Client: A tryptophan sits in a glycine-rich loop of my target, a glyoxalase-like domain-containing protein from Actinomycetes.

Target: MATYIKSVTFDCADALVVGRFWAAALGGELEEDSTSDKSFVEAPGWGGPNLWFQRVPESKTTKLRMHFDLRAPDGVAAEVKRLEALGATVADNQREDDQREDDQGELVVMRDPEGNEFCVEL

Starting antibody Fv: VH: EVQLVESGGGLVQPGGSLKLSCAASGFTFSDRSMNWVRQAPGKGLEWVARILSKKFGYDTYYADSVKDRFTISRDDSKNTAYLQMNNLKTEDTAVYYCARLANGFPESPSYWGQGTLVTVSS VL: QTVVTQEPSLTVSPGGTVTLTCGSSTGAITDLHFLNWVQQKPGQAPRGLIGSSGRRFSGTPARFSGSLLGGKAALTLSGVQPEDEAEYYCLLRYNGHYVFGGGTKLTVL

Structure prediction before any mutation:
Amino acid sequence: MATYIKSVTFDCADALVVGRFWAAALGGELEEDSTSDKSFVEAPGWGGPNLWFQRVPESKTTKLRMHFDLRAPDGVAAEVKRLEALGATVADNQREDDQREDDQGELVVMRDPEGNEFCVEL
Amino acid sequence: EVQLVESGGGLVQPGGSLKLSCAASGFTFSDRSMNWVRQAPGKGLEWVARILSKKFGYDTYYADSVKDRFTISRDDSKNTAYLQMNNLKTEDTAVYYCARLANGFPESPSYWGQGTLVTVSS
Amino acid sequence: QTVVTQEPSLTVSPGGTVTLTCGSSTGAITDLHFLNWVQQKPGQAPRGLIGSSGRRFSGTPARFSGSLLGGKAALTLSGVQPEDEAEYYCLLRYNGHYVFGGGTKLTVL
């Protein structure tokens, strides 16, 4: 049997801040023993990888070299507003090249409360 | 020493009401979610209700079998959890345990009270 | 409605090895994170046995181990003792709700 991803771990400055954000964003559950040093988010319905957040002394200095792509089944604009209310921000480098297609090319790059980039798309 | 002591069980007629109490000691009660678990005579364990700590907004969860009839609550100043049971049915007859259930952190053990008997009978 | 399924009963000789399983109607169990094992001896309150990630609680004998087995959680007893005769429940959390399995009655003959 091949190995598989059971969880994804993020280094962070405040594990409760990012843990609360991602729990609310994904509809998961933040574990009650979570602290600012270490937190855990259980994926909703066991449908995705669980998330661990661990505090480290070093700051994020460059953009992530791995990020989540999130589905927005009720529309990207509505999901962006929901995520902003939870503490995310829209990134300045939001894509849209000089040529628009007729298809569903809508995608928004966002940052979580600690600046970790992720994408929201249909 | 962690102790959980249930009280308030007894005999009640169908359609009646009863309120159970769980007095907690030996840990910081206000930091912990609390659960009620029941066991009908000769049957297995059935989770009934959960209430999160203040840090997590006192959110509540209920088994479908008791939803809208039972209300879990807590008073952190008295280190006490409660289960208000309304519109009781004969199938609610069980020993009711107060429990602090284990969570996702491997070092977080569970603790159980000795239970209080609720009998719903004409 | 999540259903957690365990063998209703199992029998093992003293000193033998037995494995109890726990499956979920929601799909394969791929992580032991919020999966716990609870022991209940006749006439007693339940007690926690194994916590998340298969970690034994303090006071749980080393002969008990928790693992994954073919999309199910497993509790293995190696070198079973007569005092291990009990009912064993797996307990998992799913979307904020706890769900007990139906329990396995272990008989030691």

Consultant: That is Trp46, which VL meets while VH faces the acidic stretch from Glu29 to Asp33. Numbering is sequential along each chain, and residues without a VH or VL label are the target's. Every structure and outcome here is computed, so treat each as a plausible guess rather than a measurement.

Client: What happens with serine in place of VH Asn103 and histidine in place of VL Tyr94?

Consultant: Predicted binding is essentially unchanged, so the start remains the working design. VH Ser103 keeps the hydrogen bond to Asp33, while VL His94 gives up the tyrosine's contacts with Gly45 and Trp46. A new hydrogen bond from VL His33 to Glu31 may compensate.

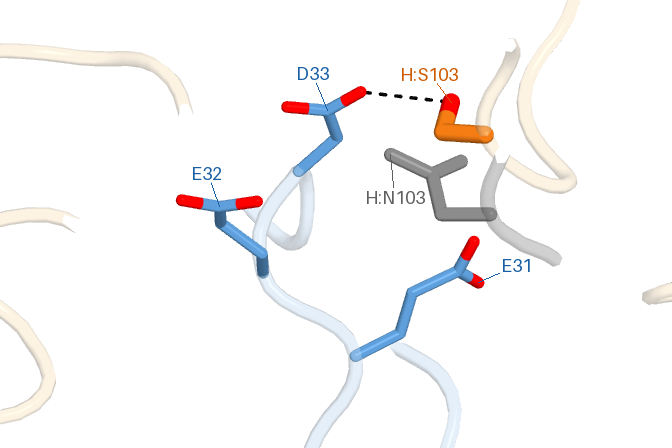
Serine in place of VH Asn103 near Glu31, Glu32 and Asp33, with the old side chain gray, the new orange and target residues blue. The close-ups each come from a single predicted structure, whose polar contacts are dashed; the text counts only contacts that most of the models share.

Client: And arginine in place of VH Leu52, with proline in place of VH Gly104?

Consultant: This mutant is predicted to stabilize the complex and becomes the working design. The leucine has no lasting contact, whereas arginine forms salt bridges with Glu29 and Glu32 and hydrogen-bonds to the Leu30 backbone. Proline trades glycine's backbone hydrogen bond to Glu31 for packing against Glu31, Phe40 and Trp52. Positive charge plausibly suits this acidic patch, though either change could be responsible.

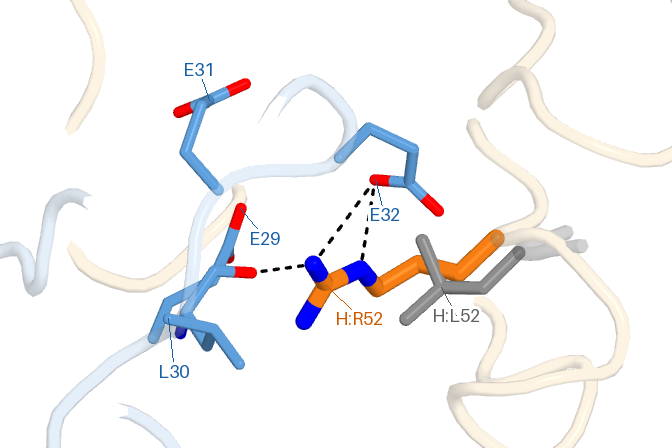
Arginine in place of VH Leu52, with Glu29, Leu30, Glu31 and Glu32.

Client: What about tyrosine in place of VL Leu32 and lysine in place of VL Arg93?

Consultant: Predicted binding is improved, and both changes join the working design. Where leucine rests against Asn50, tyrosine lies against Tyr4, Lys6 and the loop from Trp46 to Pro49, and hydrogen-bonds to the Ile5 backbone. The loop's glycines probably let a flat ring come close. Lysine keeps the salt bridges to Glu29 and Glu42 but drops the one to Glu31. The two contributions cannot be separated.

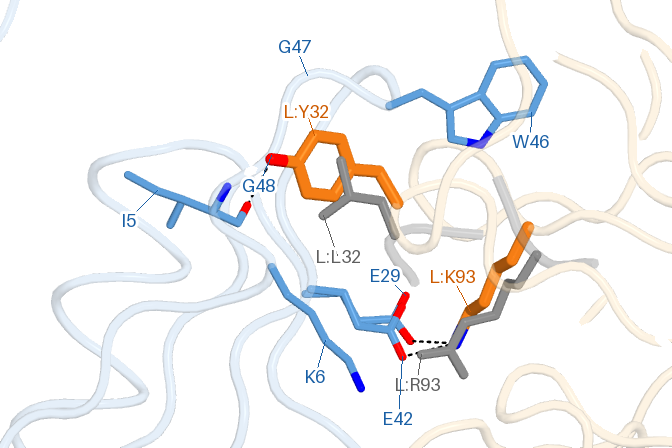
Tyrosine in place of VL Leu32 and lysine in place of VL Arg93, with Ile5, Lys6, Glu29, Glu42 and Trp46.

Client: Asparagine in place of VH Arg32, and methionine in place of VL Thr30?

Consultant: That is a much poorer predicted binder. The salt bridge to Asp33 disappears, and the shorter, neutral asparagine only grazes Glu32. Methionine still meets Tyr4, but neighboring hydrogen bonds to Tyr4 and Ile5 are lost.

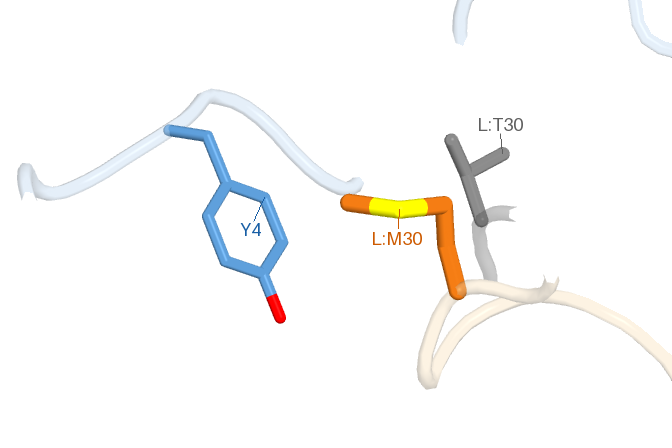
Methionine in place of VL Thr30, beside Tyr4.

Client: How about tyrosine in place of VH Phe105 and isoleucine in place of VL Phe34?

Consultant: They are predicted to destabilize the complex severely. Tyrosine keeps Phe40 and Trp52 and also reaches Asp33, Ser34 and Lys38. Isoleucine, however, loses Asn50, and nearby VL residues lose contacts with Tyr4, suggesting that the aromatic ring helps position their loop.

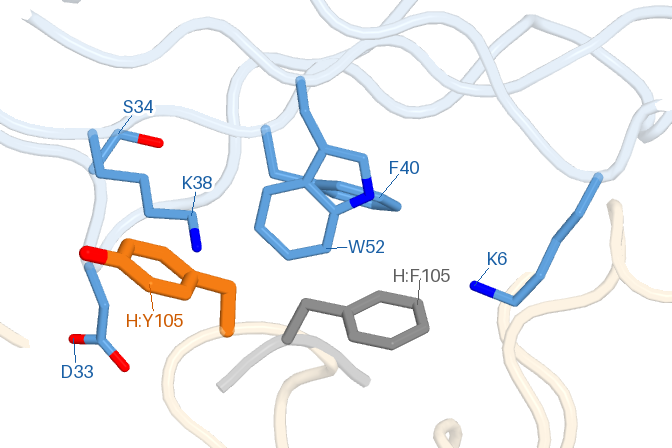
Tyrosine in place of VH Phe105, with Asp33, Ser34, Lys38, Phe40 and Trp52.

Client: Valine in place of VL Tyr32, with leucine in place of VL Phe34?

Consultant: Predicted binding is reduced. Of the tyrosine's broad footprint, valine retains only Trp46, while leucine holds Phe40 and Glu42 but misses Asn50. These smaller side chains seem unable to span the same surface.

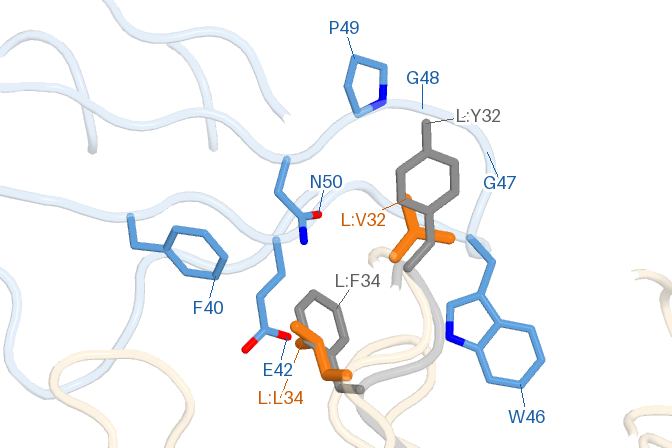
Valine in place of VL Tyr32 and leucine in place of VL Phe34, with Phe40, Glu42, Trp46 and Asn50.

Client: What of arginine in place of VL Tyr32 and valine in place of VL Tyr94?

Consultant: The pair is predicted to be highly damaging. Both tyrosines lie against Trp46 in the working design, so removing them may undo that hold. The mutant cannot be placed reliably, leaving its contacts unknown.

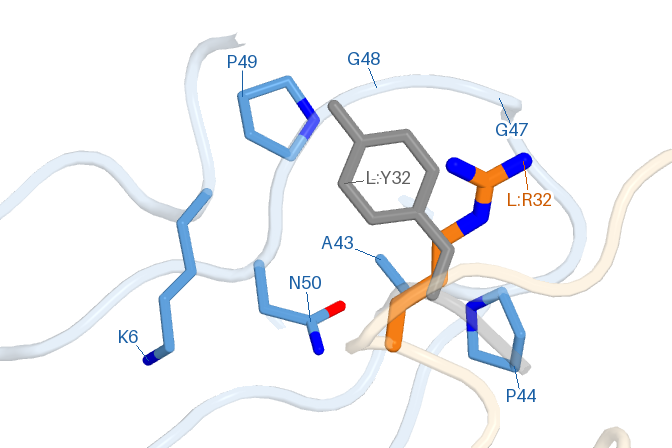
Arginine in place of VL Tyr32, with Lys6, Pro44 and Gly47 through Asn50.

Client: Tyrosine in place of VH Arg32, plus valine in place of VL Tyr32?

Consultant: Predicted binding is greatly reduced. The uncharged VH tyrosine only brushes Glu32 and Asp33, forfeiting the salt bridge, and valine again keeps just Trp46. Both chains probably lose grip at once.

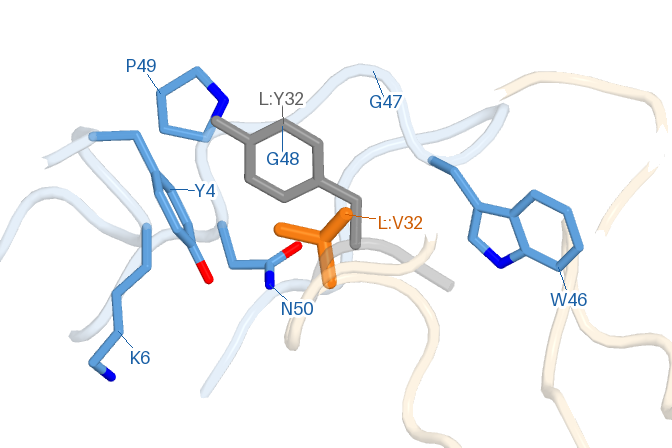
Valine in place of VL Tyr32, with Tyr4, Lys6 and Trp46 through Asn50.

Client: And histidine in place of VH Ser33, with glutamate in place of VH Phe105?

Consultant: This is predicted to impair binding sharply. No dependable arrangement emerges, so any explanation is tentative. Histidine may crowd the spot where serine hydrogen-bonds to Glu32, and glutamate replaces a ring lying on Phe40 and Trp52 with a negative charge near the acidic stretch.

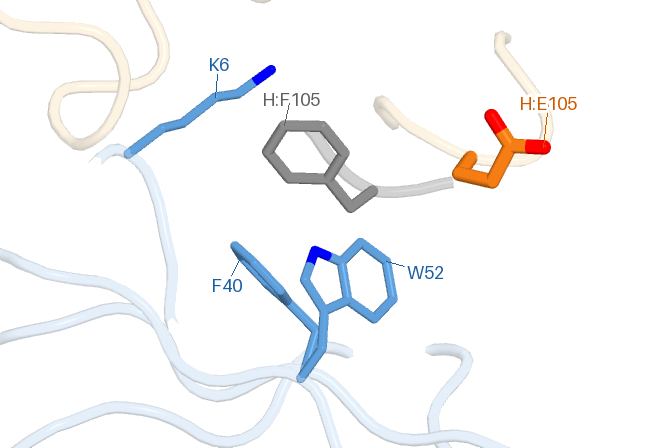
Glutamate in place of VH Phe105, overlaid on the working design's pose, with Lys6, Phe40 and Trp52.

Client: Tyrosine in place of both VH Phe56 and VH Phe105?

Consultant: The mutant is a poorer predicted binder. Both rings keep their partners, while VH Tyr56 adds a hydrogen bond to the Glu31 backbone and VH Tyr105 reaches Lys38. The contacts do not explain the decline.

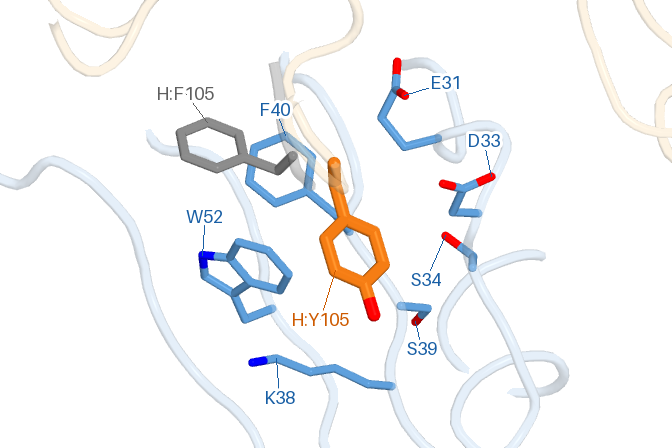
Tyrosine in place of VH Phe105, with Glu31, Lys38, Phe40 and Trp52.

Client: What if serine in place of VH Asn103 accompanies valine in place of VL Tyr32?

Consultant: That is predicted to destabilize the complex markedly. Packing on Glu31 fades to a faint touch with serine, and valine merely skims Lys6 and the Trp46 loop. VH Arg52 also loses its salt bridge to Glu32, so the loosening appears to spread.

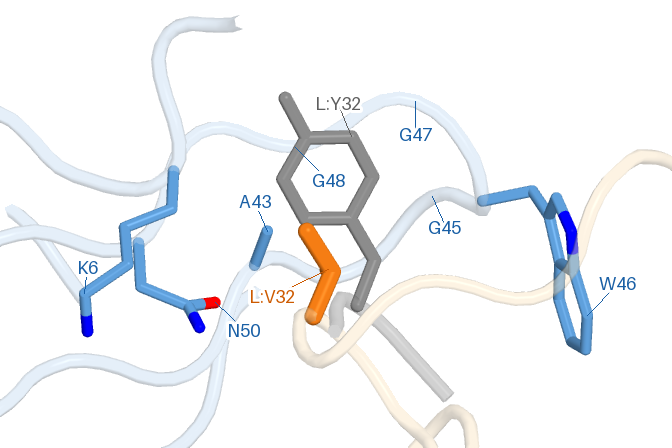
Valine in place of VL Tyr32, with Lys6, Gly45 through Gly48, and Asn50.

Client: Threonine in place of VH Ser33, and valine in place of VL Leu92?

Consultant: Predicted binding is substantially reduced. Threonine preserves the hydrogen bonds to Glu32 and valine still meets Trp46, so direct contacts offer little explanation. Elsewhere, VH Lys55 approaches the like-charged Arg20 and VL Phe34 leaves Asn50, perhaps because branching near the backbone shifts the fit.

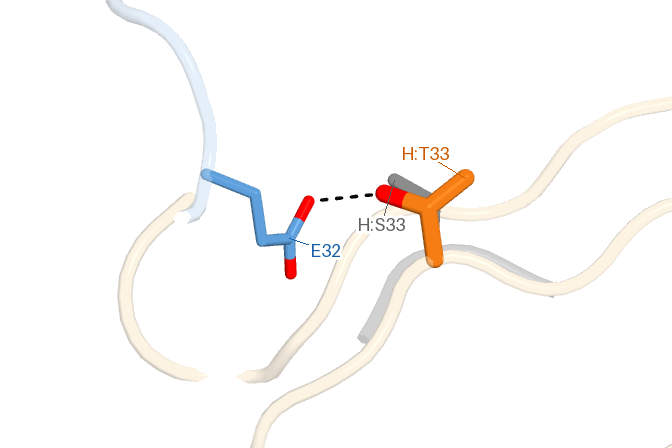
Threonine in place of VH Ser33, beside Glu32.

Client: How about phenylalanine in place of VL Tyr94 and serine in place of VL Gly96?

Consultant: Together they are predicted to be very damaging. Serine hydrogen-bonds to Glu29, which glycine hardly reaches, but phenylalanine keeps only Gly45 and loses Trp46. Other VL contacts with Trp46 and Tyr4 also vanish, apparently outweighing the new bond.

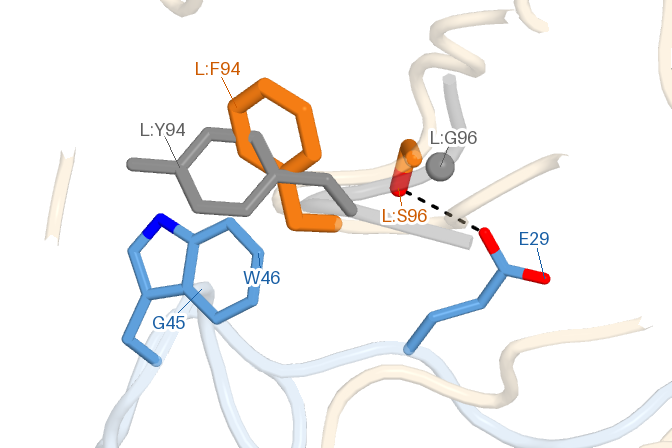
Phenylalanine in place of VL Tyr94 and serine in place of VL Gly96, with Glu29, Gly45 and Trp46.

Client: Serine in place of VH Phe105, with glycine in place of VL Tyr32?

Consultant: This is a far poorer predicted binder. Serine still touches Phe40 and Trp52, though presumably over less area than a ring. Glycine gives up the tyrosine's packing and hydrogen bond, just grazing Pro44 and Asn50.

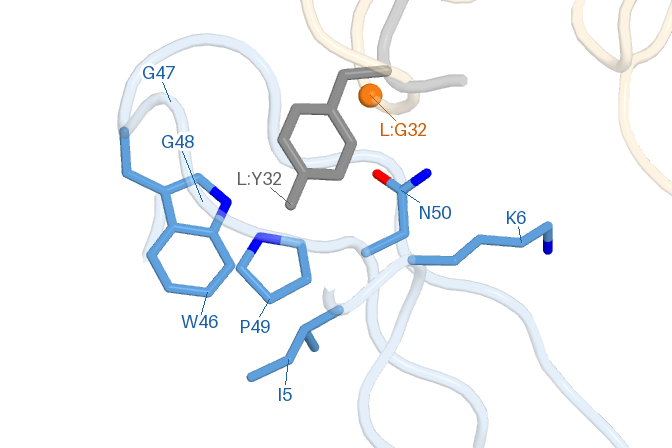
Glycine in place of VL Tyr32, with Ile5, Lys6 and Trp46 through Asn50.

Client: Which design comes out best?

Consultant: The one carrying VH Arg52, VH Pro104, VL Tyr32 and VL Lys93. It is a far better predicted binder than the start, with moderate confidence in its modelled interface.

Its sequence: VH: EVQLVESGGGLVQPGGSLKLSCAASGFTFSDRSMNWVRQAPGKGLEWVARIRSKKFGYDTYYADSVKDRFTISRDDSKNTAYLQMNNLKTEDTAVYYCARLANPFPESPSYWGQGTLVTVSS VL: QTVVTQEPSLTVSPGGTVTLTCGSSTGAITDYHFLNWVQQKPGQAPRGLIGSSGRRFSGTPARFSGSLLGGKAALTLSGVQPEDEAEYYCLLKYNGHYVFGGGTKLTVL

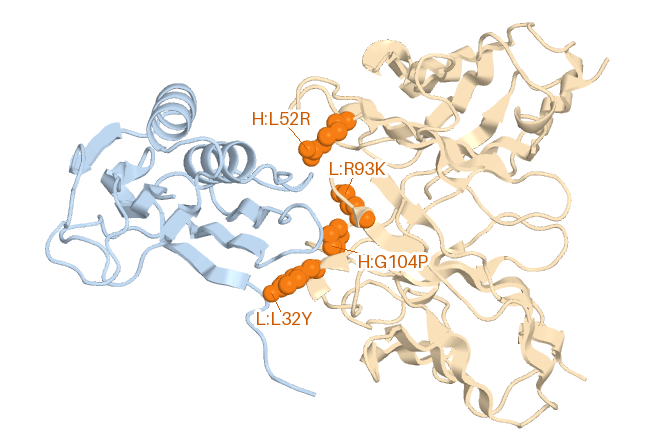
The whole final complex, with the target pale blue, the binder pale orange and side chains that differ from the start as orange spheres.

Client: So what does this target want from a binder?

Consultant: The predictions favor positive side chains facing its acids: VH Arg32 at Asp33, VH Arg50 and VH Arg52 at Glu29 and Glu32, and VL Lys93 at Glu29 and Glu42. Nearby, they favor compact residues, with VH Ser33 bonding to Glu32 and VH Pro104 against Glu31. Aromatic rings carry much of the rest: VL Tyr32 and VL Tyr94 around Trp46, VL Phe34 across Phe40, Glu42 and Asn50, and VH Phe105 on Phe40 and Trp52.

Paired changes leave individual blame uncertain, but the predictions argue against shrinking or charging those rings, adding a hydroxyl to VH Phe105, neutralizing VH Arg32, or giving up packing around Trp46 and Tyr4 for an extra hydrogen bond.